Mutating a minibinder against a Zetaproteobacteria response regulator

The target is a response regulator from Zetaproteobacteria, or possibly one domain of it: MEIKTLIIDDEDSVQSILAAFLNRYVTEKGMESNVESMSDPIQSLFELTTHGNQYQLILLDVRIPKLSGDEIYSSIEQVNPDILDRIMFVTGYPEDLHERFPDKTFNILQKPFRYNTFAEKLDALLKI

The starting minibinder: QPSREYLARIASMRRFIRFLLRLAESNEEEDDEDDEDEEKRLDEDDKEMLKQMAQYYEEIIEQLQ

Structure prediction before any mutation:
């Protein structure tokens, strides 16, 4: 079983940590991963709204220059809502989401994070 | 005859088109504040991509009608 994943974060170090933690997670579960990373939020917006169904997991930062992750979420809600359950926000500021969307709950991994927290959040999101 | 869900999809795509075009135009105001806003501003390639995305959805809507 393969988990195709898109990581959206403008920090290379965060992309690398998430990819490494995901690789460890899938190896421990006897699965495989296919990880793509994007730093550009405009390109990410296009990918998720037009081809987002290919991803089983989307790791999305909130505070991205030019277009925030919560705006990307809103766009997906409009034109590709079937993938919303696959989004896990990765943020140091979870209150951004609560303030913008007081009536919604999200899958959130708060920065900084350790592997065990990452794995627990993935268990819950992927329901395995 | 298009269903309610079909028409709702077209309406959602039109809202998204408006969002893309407004975003592409949002930095068109005169803005001499250059330190904080420079990193948040869309460059010319970003604006072109947003306009191409809007055109992409316009064409989808045309094919659906």
């Amino acid at each position: 079983m393969e988990i195709k994943t898109l990581i959206i974060d403008d920090e290379d170090s965060v992309q690398s940590i998430l990819a490494a933690f995901l690789n460890r997670y899938v190896t421990e579960k006897g699965m495989e991963s296919n990880v793509e990373s994007m730093s550009d939020p405009i390109q990410s917006l296009f990918e998720l709204t037009t081809h987002g169904n290919q991803y089983q997991l989307i790791l999305l930062d909130v505070r991205i220059p030019k277009l925030s992750g919560d705006e990307i979420y809103s766009s997906i809600e409009q034109v590709n809502p079937d993938i919303l359950d696959r989004i896990m926000f990765v943020t140091g500021y979870p209150e951004d989401l609560h303030e913008r969307f007081p009536d919604k709950t999200f899958n959130i991994l708060q920065k900084p994070f350790r592997y065990n927290t990452f794995a627990e959040k993935l268990d819950a999101l992927l329901k395995i | 005859q298009p269903s309610r869900e079909y028409l709702a999809r077209i309406a959602s795509m039109r809202r998204f088109i408006r969002f893309l075009l407004r975003l592409a135009e949002s930095n068109e105001e005169e803005d001499d504040e250059d330190d904080e806003d420079e990193e948040k501003r869309l460059d010319e390639d970003d604006k072109e991509m947003l306009k191409q995305m809007a055109q992409y959805y316009e064409e989808i809507i045309e094919q659906l009608q």

No experiments stand behind these structures or binding outcomes; they are all predictions.

1. Is S12A+F19L worth making in the binder? Prediction: probably not; binding is expected to fall sharply from the starting design, our baseline. There, binder Ser12 rests against target Gln78, while binder Phe19 grazes target Leu67, Glu71 and Ser75. With both side chains trimmed, the mutant has no reliable placement on the target, and neither mutation can be blamed alone.

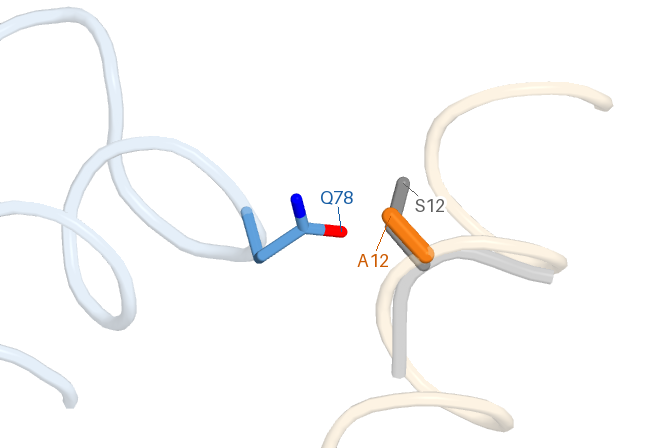
S12A beside target Gln78, with the old side chain in gray, the new one in orange and the target residue in blue. Throughout, dashed lines are the polar contacts of just the one model drawn; the discussion ignores those that don't recur across predictions.

2. Is the F19W+M49V mutant worse at binding than the baseline? Prediction: no, it is modelled to bind better. The binder's larger Trp19 ring settles against target Leu45 and Leu67, although binder Phe16 loses its contact with that Leu45. Binder Val49 keeps methionine's contact with target Ile42 and adds target Phe46. Fuller coverage of these hydrophobic residues may explain the gain, and both mutations enter the baseline.

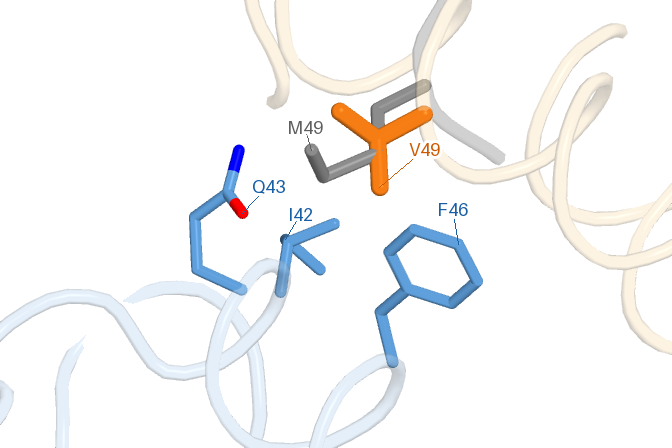
M49V with target Ile42, Gln43 and Phe46.

3. Might S12Q+K40D bind the target more poorly? Prediction: yes, poorer binding is expected. Binder Gln12, like the serine, only brushes target Gln78 and Val79. Binder Asp40 gains contact with target Pro65 and a hydrogen bond to the backbone of target Lys66, which the lysine hardly reaches. These contacts don't explain the loss, and the baseline stays.

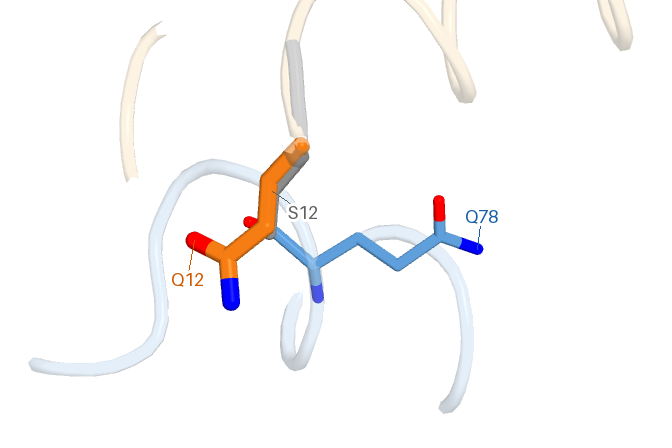
S12Q next to target Gln78.

4. Does S12L+Y57S raise binding? Prediction: it doesn't; computed binding drops steeply. In the baseline, binder Tyr57 lies against target Thr49 and Val79 and hydrogen-bonds to that threonine's backbone. Serine is probably too short to do the same, though leucine's bulk at binder position 12 could also hurt. No dependable complex emerges to settle the matter.

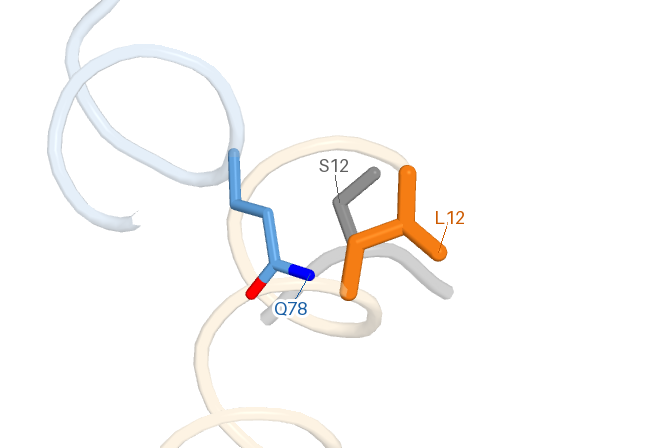
S12L near target Gln78, with the mutant laid onto the baseline's pose.

5. What does S12M+F16I do to binding? Prediction: it is expected to become much weaker. Binder Phe16 normally spans target Thr49, Ser75 and Val79, a surface that a smaller, branched isoleucine may cover poorly. The mutant finds no convincing bound position, and the methionine replacing binder Ser12 may share the blame.

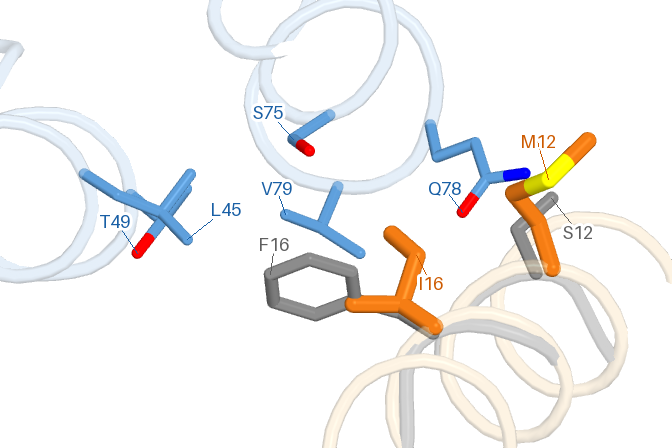
S12M+F16I among target Leu45, Thr49, Ser75, Gln78 and Val79.

6. True or false: V49F+M53V makes a weaker binder? Prediction: true, it is modelled as far weaker. The baseline's Val49 and Met53, a turn apart on the third helix, together cover target Ile42, Leu45 and Phe46. Enlarging one while shortening the other plausibly spoils that fit, but the mutant's placement is too uncertain to show how.

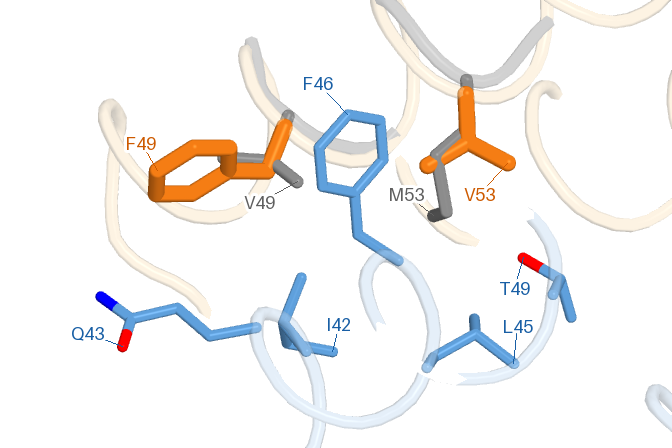
V49F+M53V with target Ile42, Gln43, Leu45, Phe46 and Thr49.

7. Is L42V+D46M worth a try? Prediction: probably not; a large fall in binding is predicted. Binder Leu42 and Asp46 both press against target Ile42 and Lys66, and the aspartate forms a salt bridge with that lysine. Methionine would relieve the like-charge pairing with nearby target Asp40, but it sacrifices the bridge, while valine shortens the loop's reach. The mutant yields no trustworthy complex.

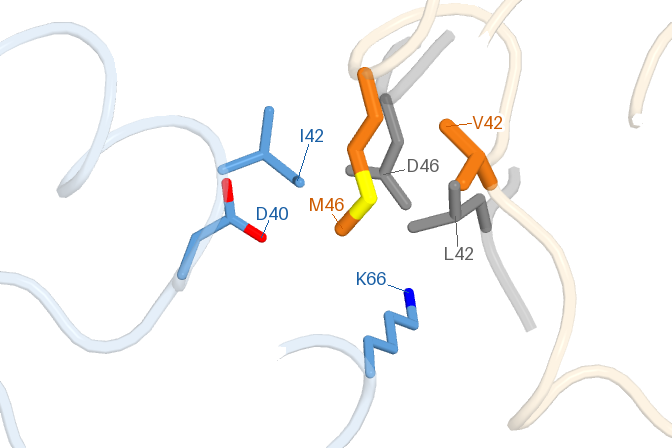
L42V+D46M beside target Asp40, Ile42 and Lys66.

8. Is S12A+F16L worse at binding than the baseline? Prediction: yes, it is computed to be much worse, with no clear docking position. Leucine keeps binder position 16 hydrophobic but lacks the flat ring that lies across target Thr49, Ser75 and Val79. Shape may therefore matter here, although binder Ser12 has again changed too.

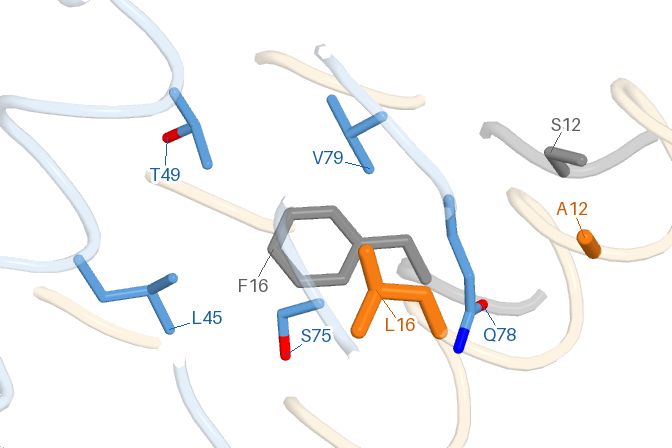
S12A+F16L with target Leu45, Thr49, Ser75, Gln78 and Val79.

9. Might S12T+W19L be expected to bind more poorly? Prediction: yes, far poorer binding is expected. The mutant gives up the binder's Trp19 ring against target Leu45 and Leu67 and cannot be placed reliably. Leucine may be too small for this spot, as in mutant 1, but both mutants also replace binder Ser12.

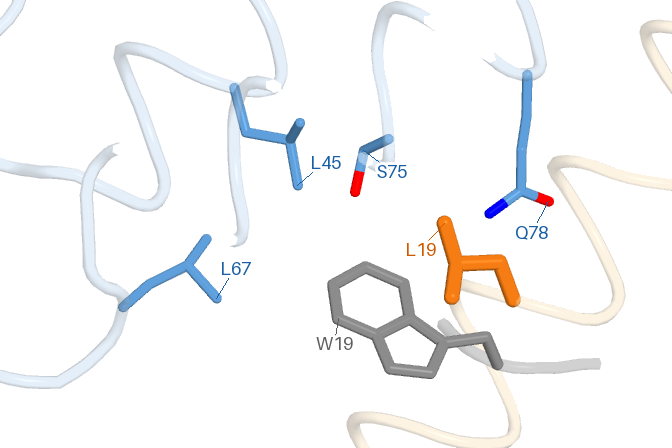
W19L among target Leu45, Leu67, Ser75 and Gln78.

10. Does F16L+Y56H raise binding? Prediction: it doesn't; it lowers predicted binding greatly and leaves the bound arrangement unresolved. The binder loses both its Phe16 ring and the Tyr56 that leans on target Thr50. Another loss without Phe16, now with binder Ser12 intact, strengthens the case for that ring without clearing the histidine.

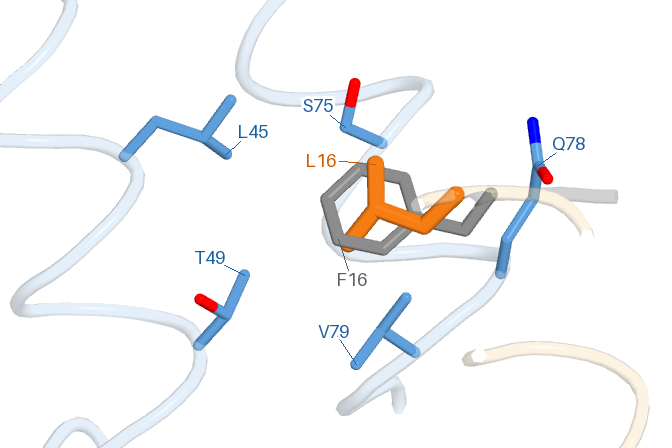
F16L with target Leu45, Thr49, Ser75, Gln78 and Val79.

11. What consequence does R15T+K40R have for binding? Prediction: it is expected to become stronger. Where binder Lys40 only skims target Lys66, the arginine hydrogen-bonds to that residue's backbone and forms a salt bridge with target Glu71. Its broad charged tip can serve both partners, which may explain the gain. Binder position 15 stays marginal beside target Gln78, and binder Phe16 regains target Leu45. Both mutations join the baseline.

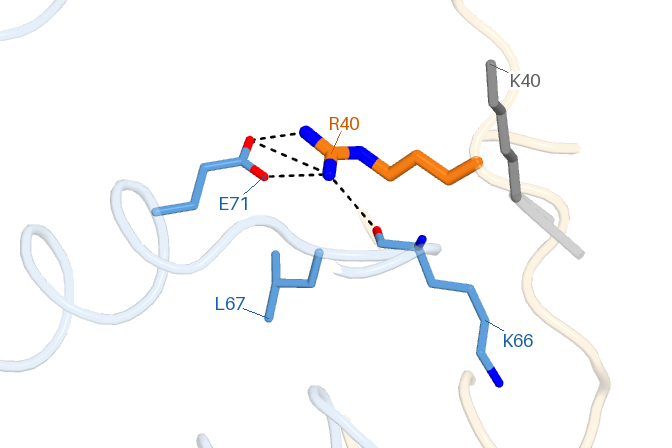
K40R with target Lys66, Leu67 and Glu71.

12. True or false: M53I+Y57H weakens the binder? Prediction: false, modelled binding strengthens. Binder Ile53 still covers target Leu45 and Phe46, and binder His57 keeps tyrosine's contacts with target Thr49 and Val79, hydrogen bond included. The differences appear on the first helix: binder Arg9, Met13 and Phe16 pick up target Pro81, Val79 and Gln78 respectively, while binder Trp19 loses target Leu45. The more compact side chains may let the binder seat differently. This becomes the baseline.

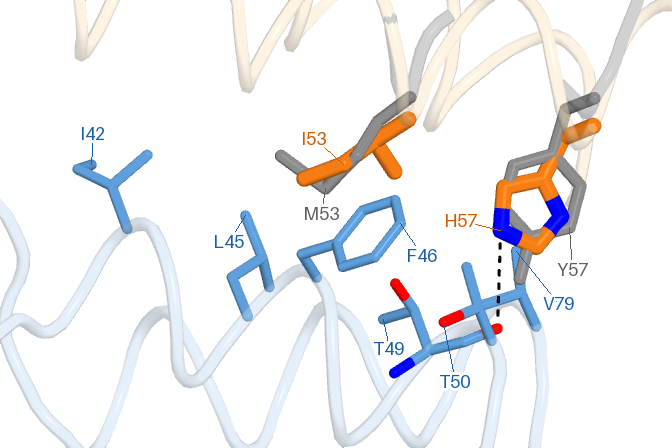
M53I+Y57H among target Ile42, Leu45, Phe46, Thr49, Thr50 and Val79.

13. Is M13E+T15R worth making? Prediction: not for binding; little change is expected. Binder Glu13 meets target Val79 as methionine does, and the restored binder Arg15 hardly reaches target Gln78. Elsewhere, contacts with target Pro81 and Gln78 lapse while one with target Leu45 returns. The baseline stays, and the result hints that K40R drives the gain in mutant 11.

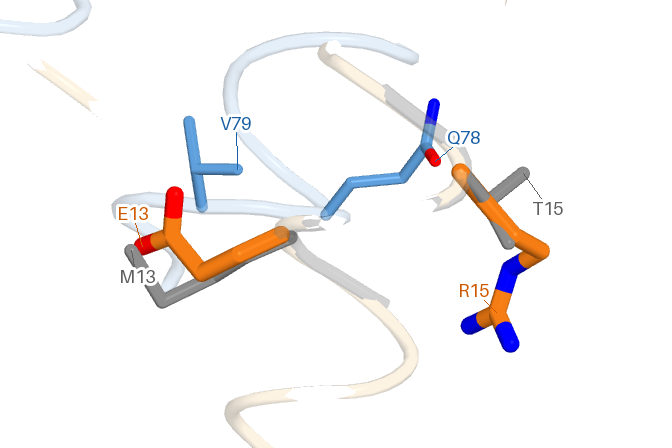
M13E+T15R beside target Gln78 and Val79.

14. Is S12T+H57R worse at binding than the baseline? Prediction: yes, it is modelled as far worse, with no credible bound arrangement. A long, charged arginine may be a poor substitute for the binder's His57 ring against target Thr49 and Val79. The threonine at binder position 12, also present in mutant 9, is another suspect.

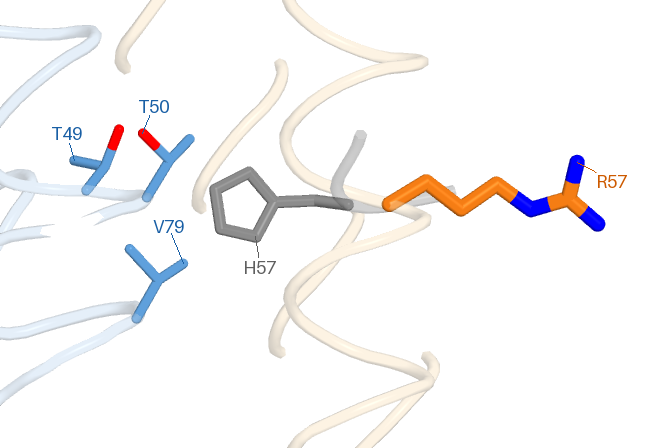
H57R near target Thr49, Thr50 and Val79, with the mutant laid onto the baseline's pose.

15. Might V49I+Y56L bind more poorly? Prediction: yes, much poorer binding is expected. Binder Ile49 retains target Ile42 and Phe46. Binder Leu56, however, meets target Phe46 and Thr49, giving up tyrosine's contact and backbone hydrogen bond with target Thr50. Other contacts reshuffle, with binder Phe16 losing target Thr49 and binder His57 gaining a hydrogen bond to target Ser75. The new contacts apparently fail to make up for the old.

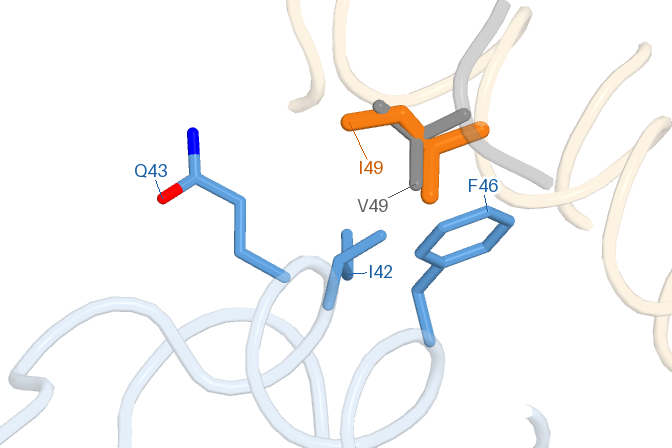
V49I with target Ile42, Gln43 and Phe46.

16. Does L20I+L42K raise binding? Prediction: it doesn't; a large drop is expected. Binder position 20 only grazes target Leu45 either way. In the binder's loop, Leu42 nestles against target Ile42 and Lys66, whereas lysine makes no lasting contact, perhaps repelled by the target lysine. Binder Arg40 also loses its hydrogen bond and salt bridge, suggesting that the disturbance spreads.

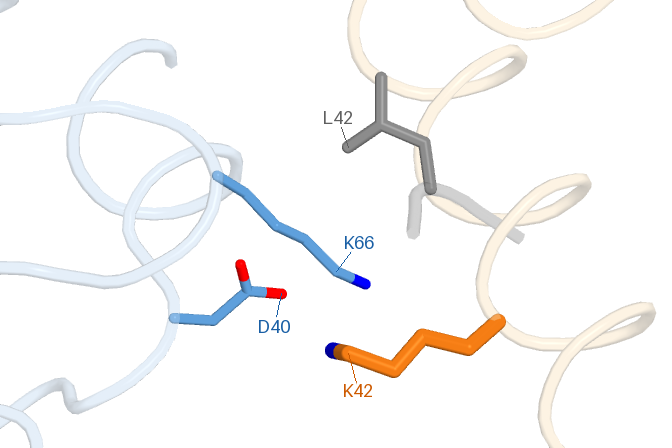
L42K near target Asp40 and Lys66, with the old binder laid onto the new pose.

17. What does I53M+H57F do to binding? Prediction: essentially nothing; computed binding is comparable. Binder Met53 covers target Leu45 and Phe46 as isoleucine does. Binder Phe57 cannot hydrogen-bond to the backbone of target Thr49, but its ring touches target Thr49, Thr50 and Val79. The ring may thus matter more than the bond. The baseline is kept.

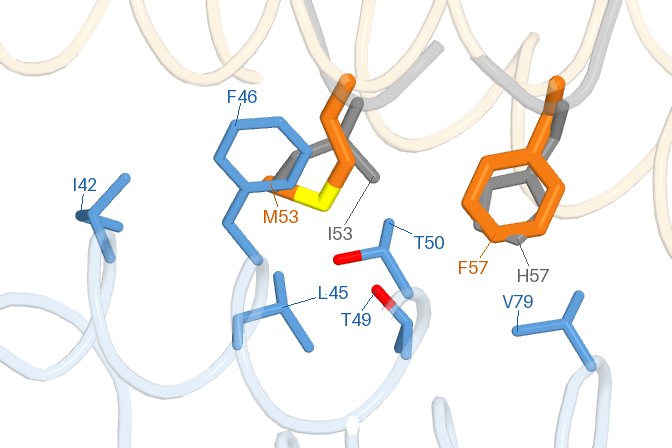
I53M+H57F among target Ile42, Leu45, Phe46, Thr49, Thr50 and Val79.

18. True or false: W19F+H57F makes a weaker binder? Prediction: false; modelled binding barely shifts. Binder Phe57 again keeps a ring on target Thr49 and Val79. Binder Phe19 only brushes target Leu67 and Ser75, where tryptophan sits against target Leu67 and Glu71, so the larger ring seems dispensable in this setting. The baseline holds.

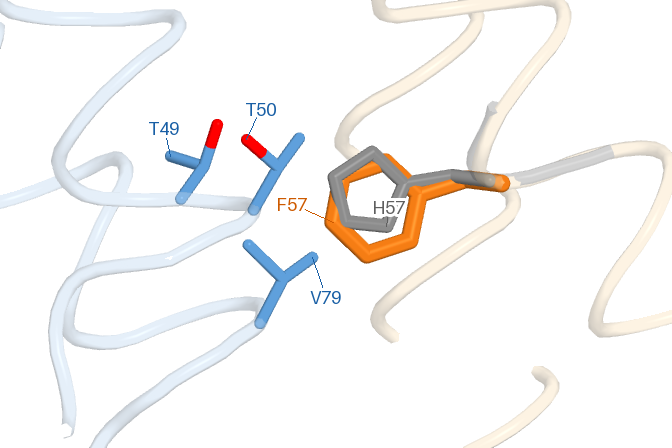
H57F beside target Thr49, Thr50 and Val79.

19. Is L50Y+I53T worth a try? Prediction: probably not; binding is predicted to fall sharply. Binder Leu50 and Ile53 together cover target Ile42, Leu45 and Phe46. Tyrosine may crowd this hydrophobic patch, and the small, polar threonine may leave it underfilled. With no reliable complex, the two effects cannot be separated.

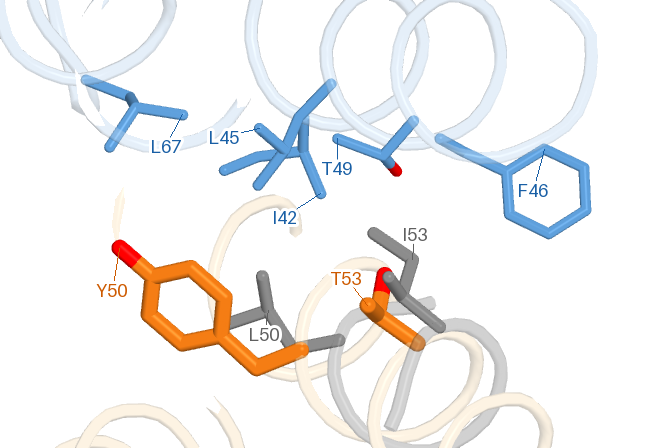
L50Y+I53T near target Ile42, Leu45, Phe46, Thr49 and Leu67, with the mutant laid onto the baseline's pose.

The best design is mutant 12, which carries R15T+F19W+K40R+M49V+M53I+Y57H and is predicted to bind far better than the start, with a confidently modelled interface.

Its sequence: QPSREYLARIASMRTFIRWLLRLAESNEEEDDEDDEDEERRLDEDDKEVLKQIAQYHEEIIEQLQ

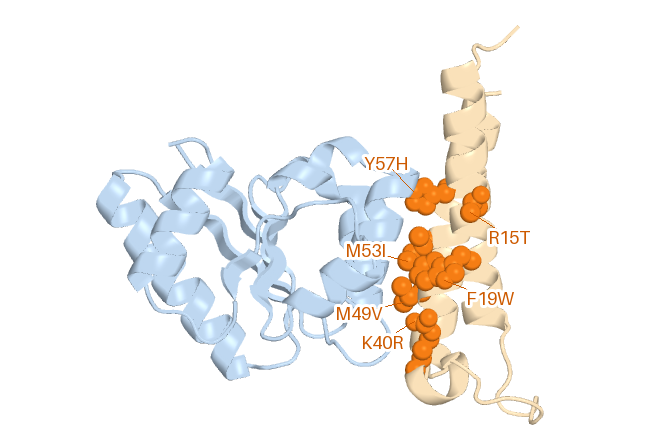
The final complex, with the target in pale blue, the binder in pale orange and side chains that differ from the start as orange spheres.

What does this target want from a binder? Since the mutations come in pairs, preferences at single positions are inferences. The predictions favor hydrophobic side chains of the right size over target Ile42, Leu45 and Phe46: binder Val49, Leu50, and isoleucine or methionine at 53. They also favor rings, with binder Phe16 across target Leu45, Thr49, Ser75, Gln78 and Val79, and binder Tyr56 on target Thr50. Binder position 19 suits tryptophan or phenylalanine near target Leu67, and position 57 accepts histidine, tyrosine or phenylalanine against target Thr49 and Val79. Around target Lys66 and Glu71, the favored arrangement is salt bridges from binder Asp46 and Arg40, with binder Leu42 alongside.

The predictions argue against replacing those rings with non-aromatic side chains, enlarging binder Val49 or Leu50, shrinking position 53, or putting lysine at 42. They also favor leaving binder Ser12 alone: its light contact doesn't explain why, but every mutant that replaces it is predicted to bind worse.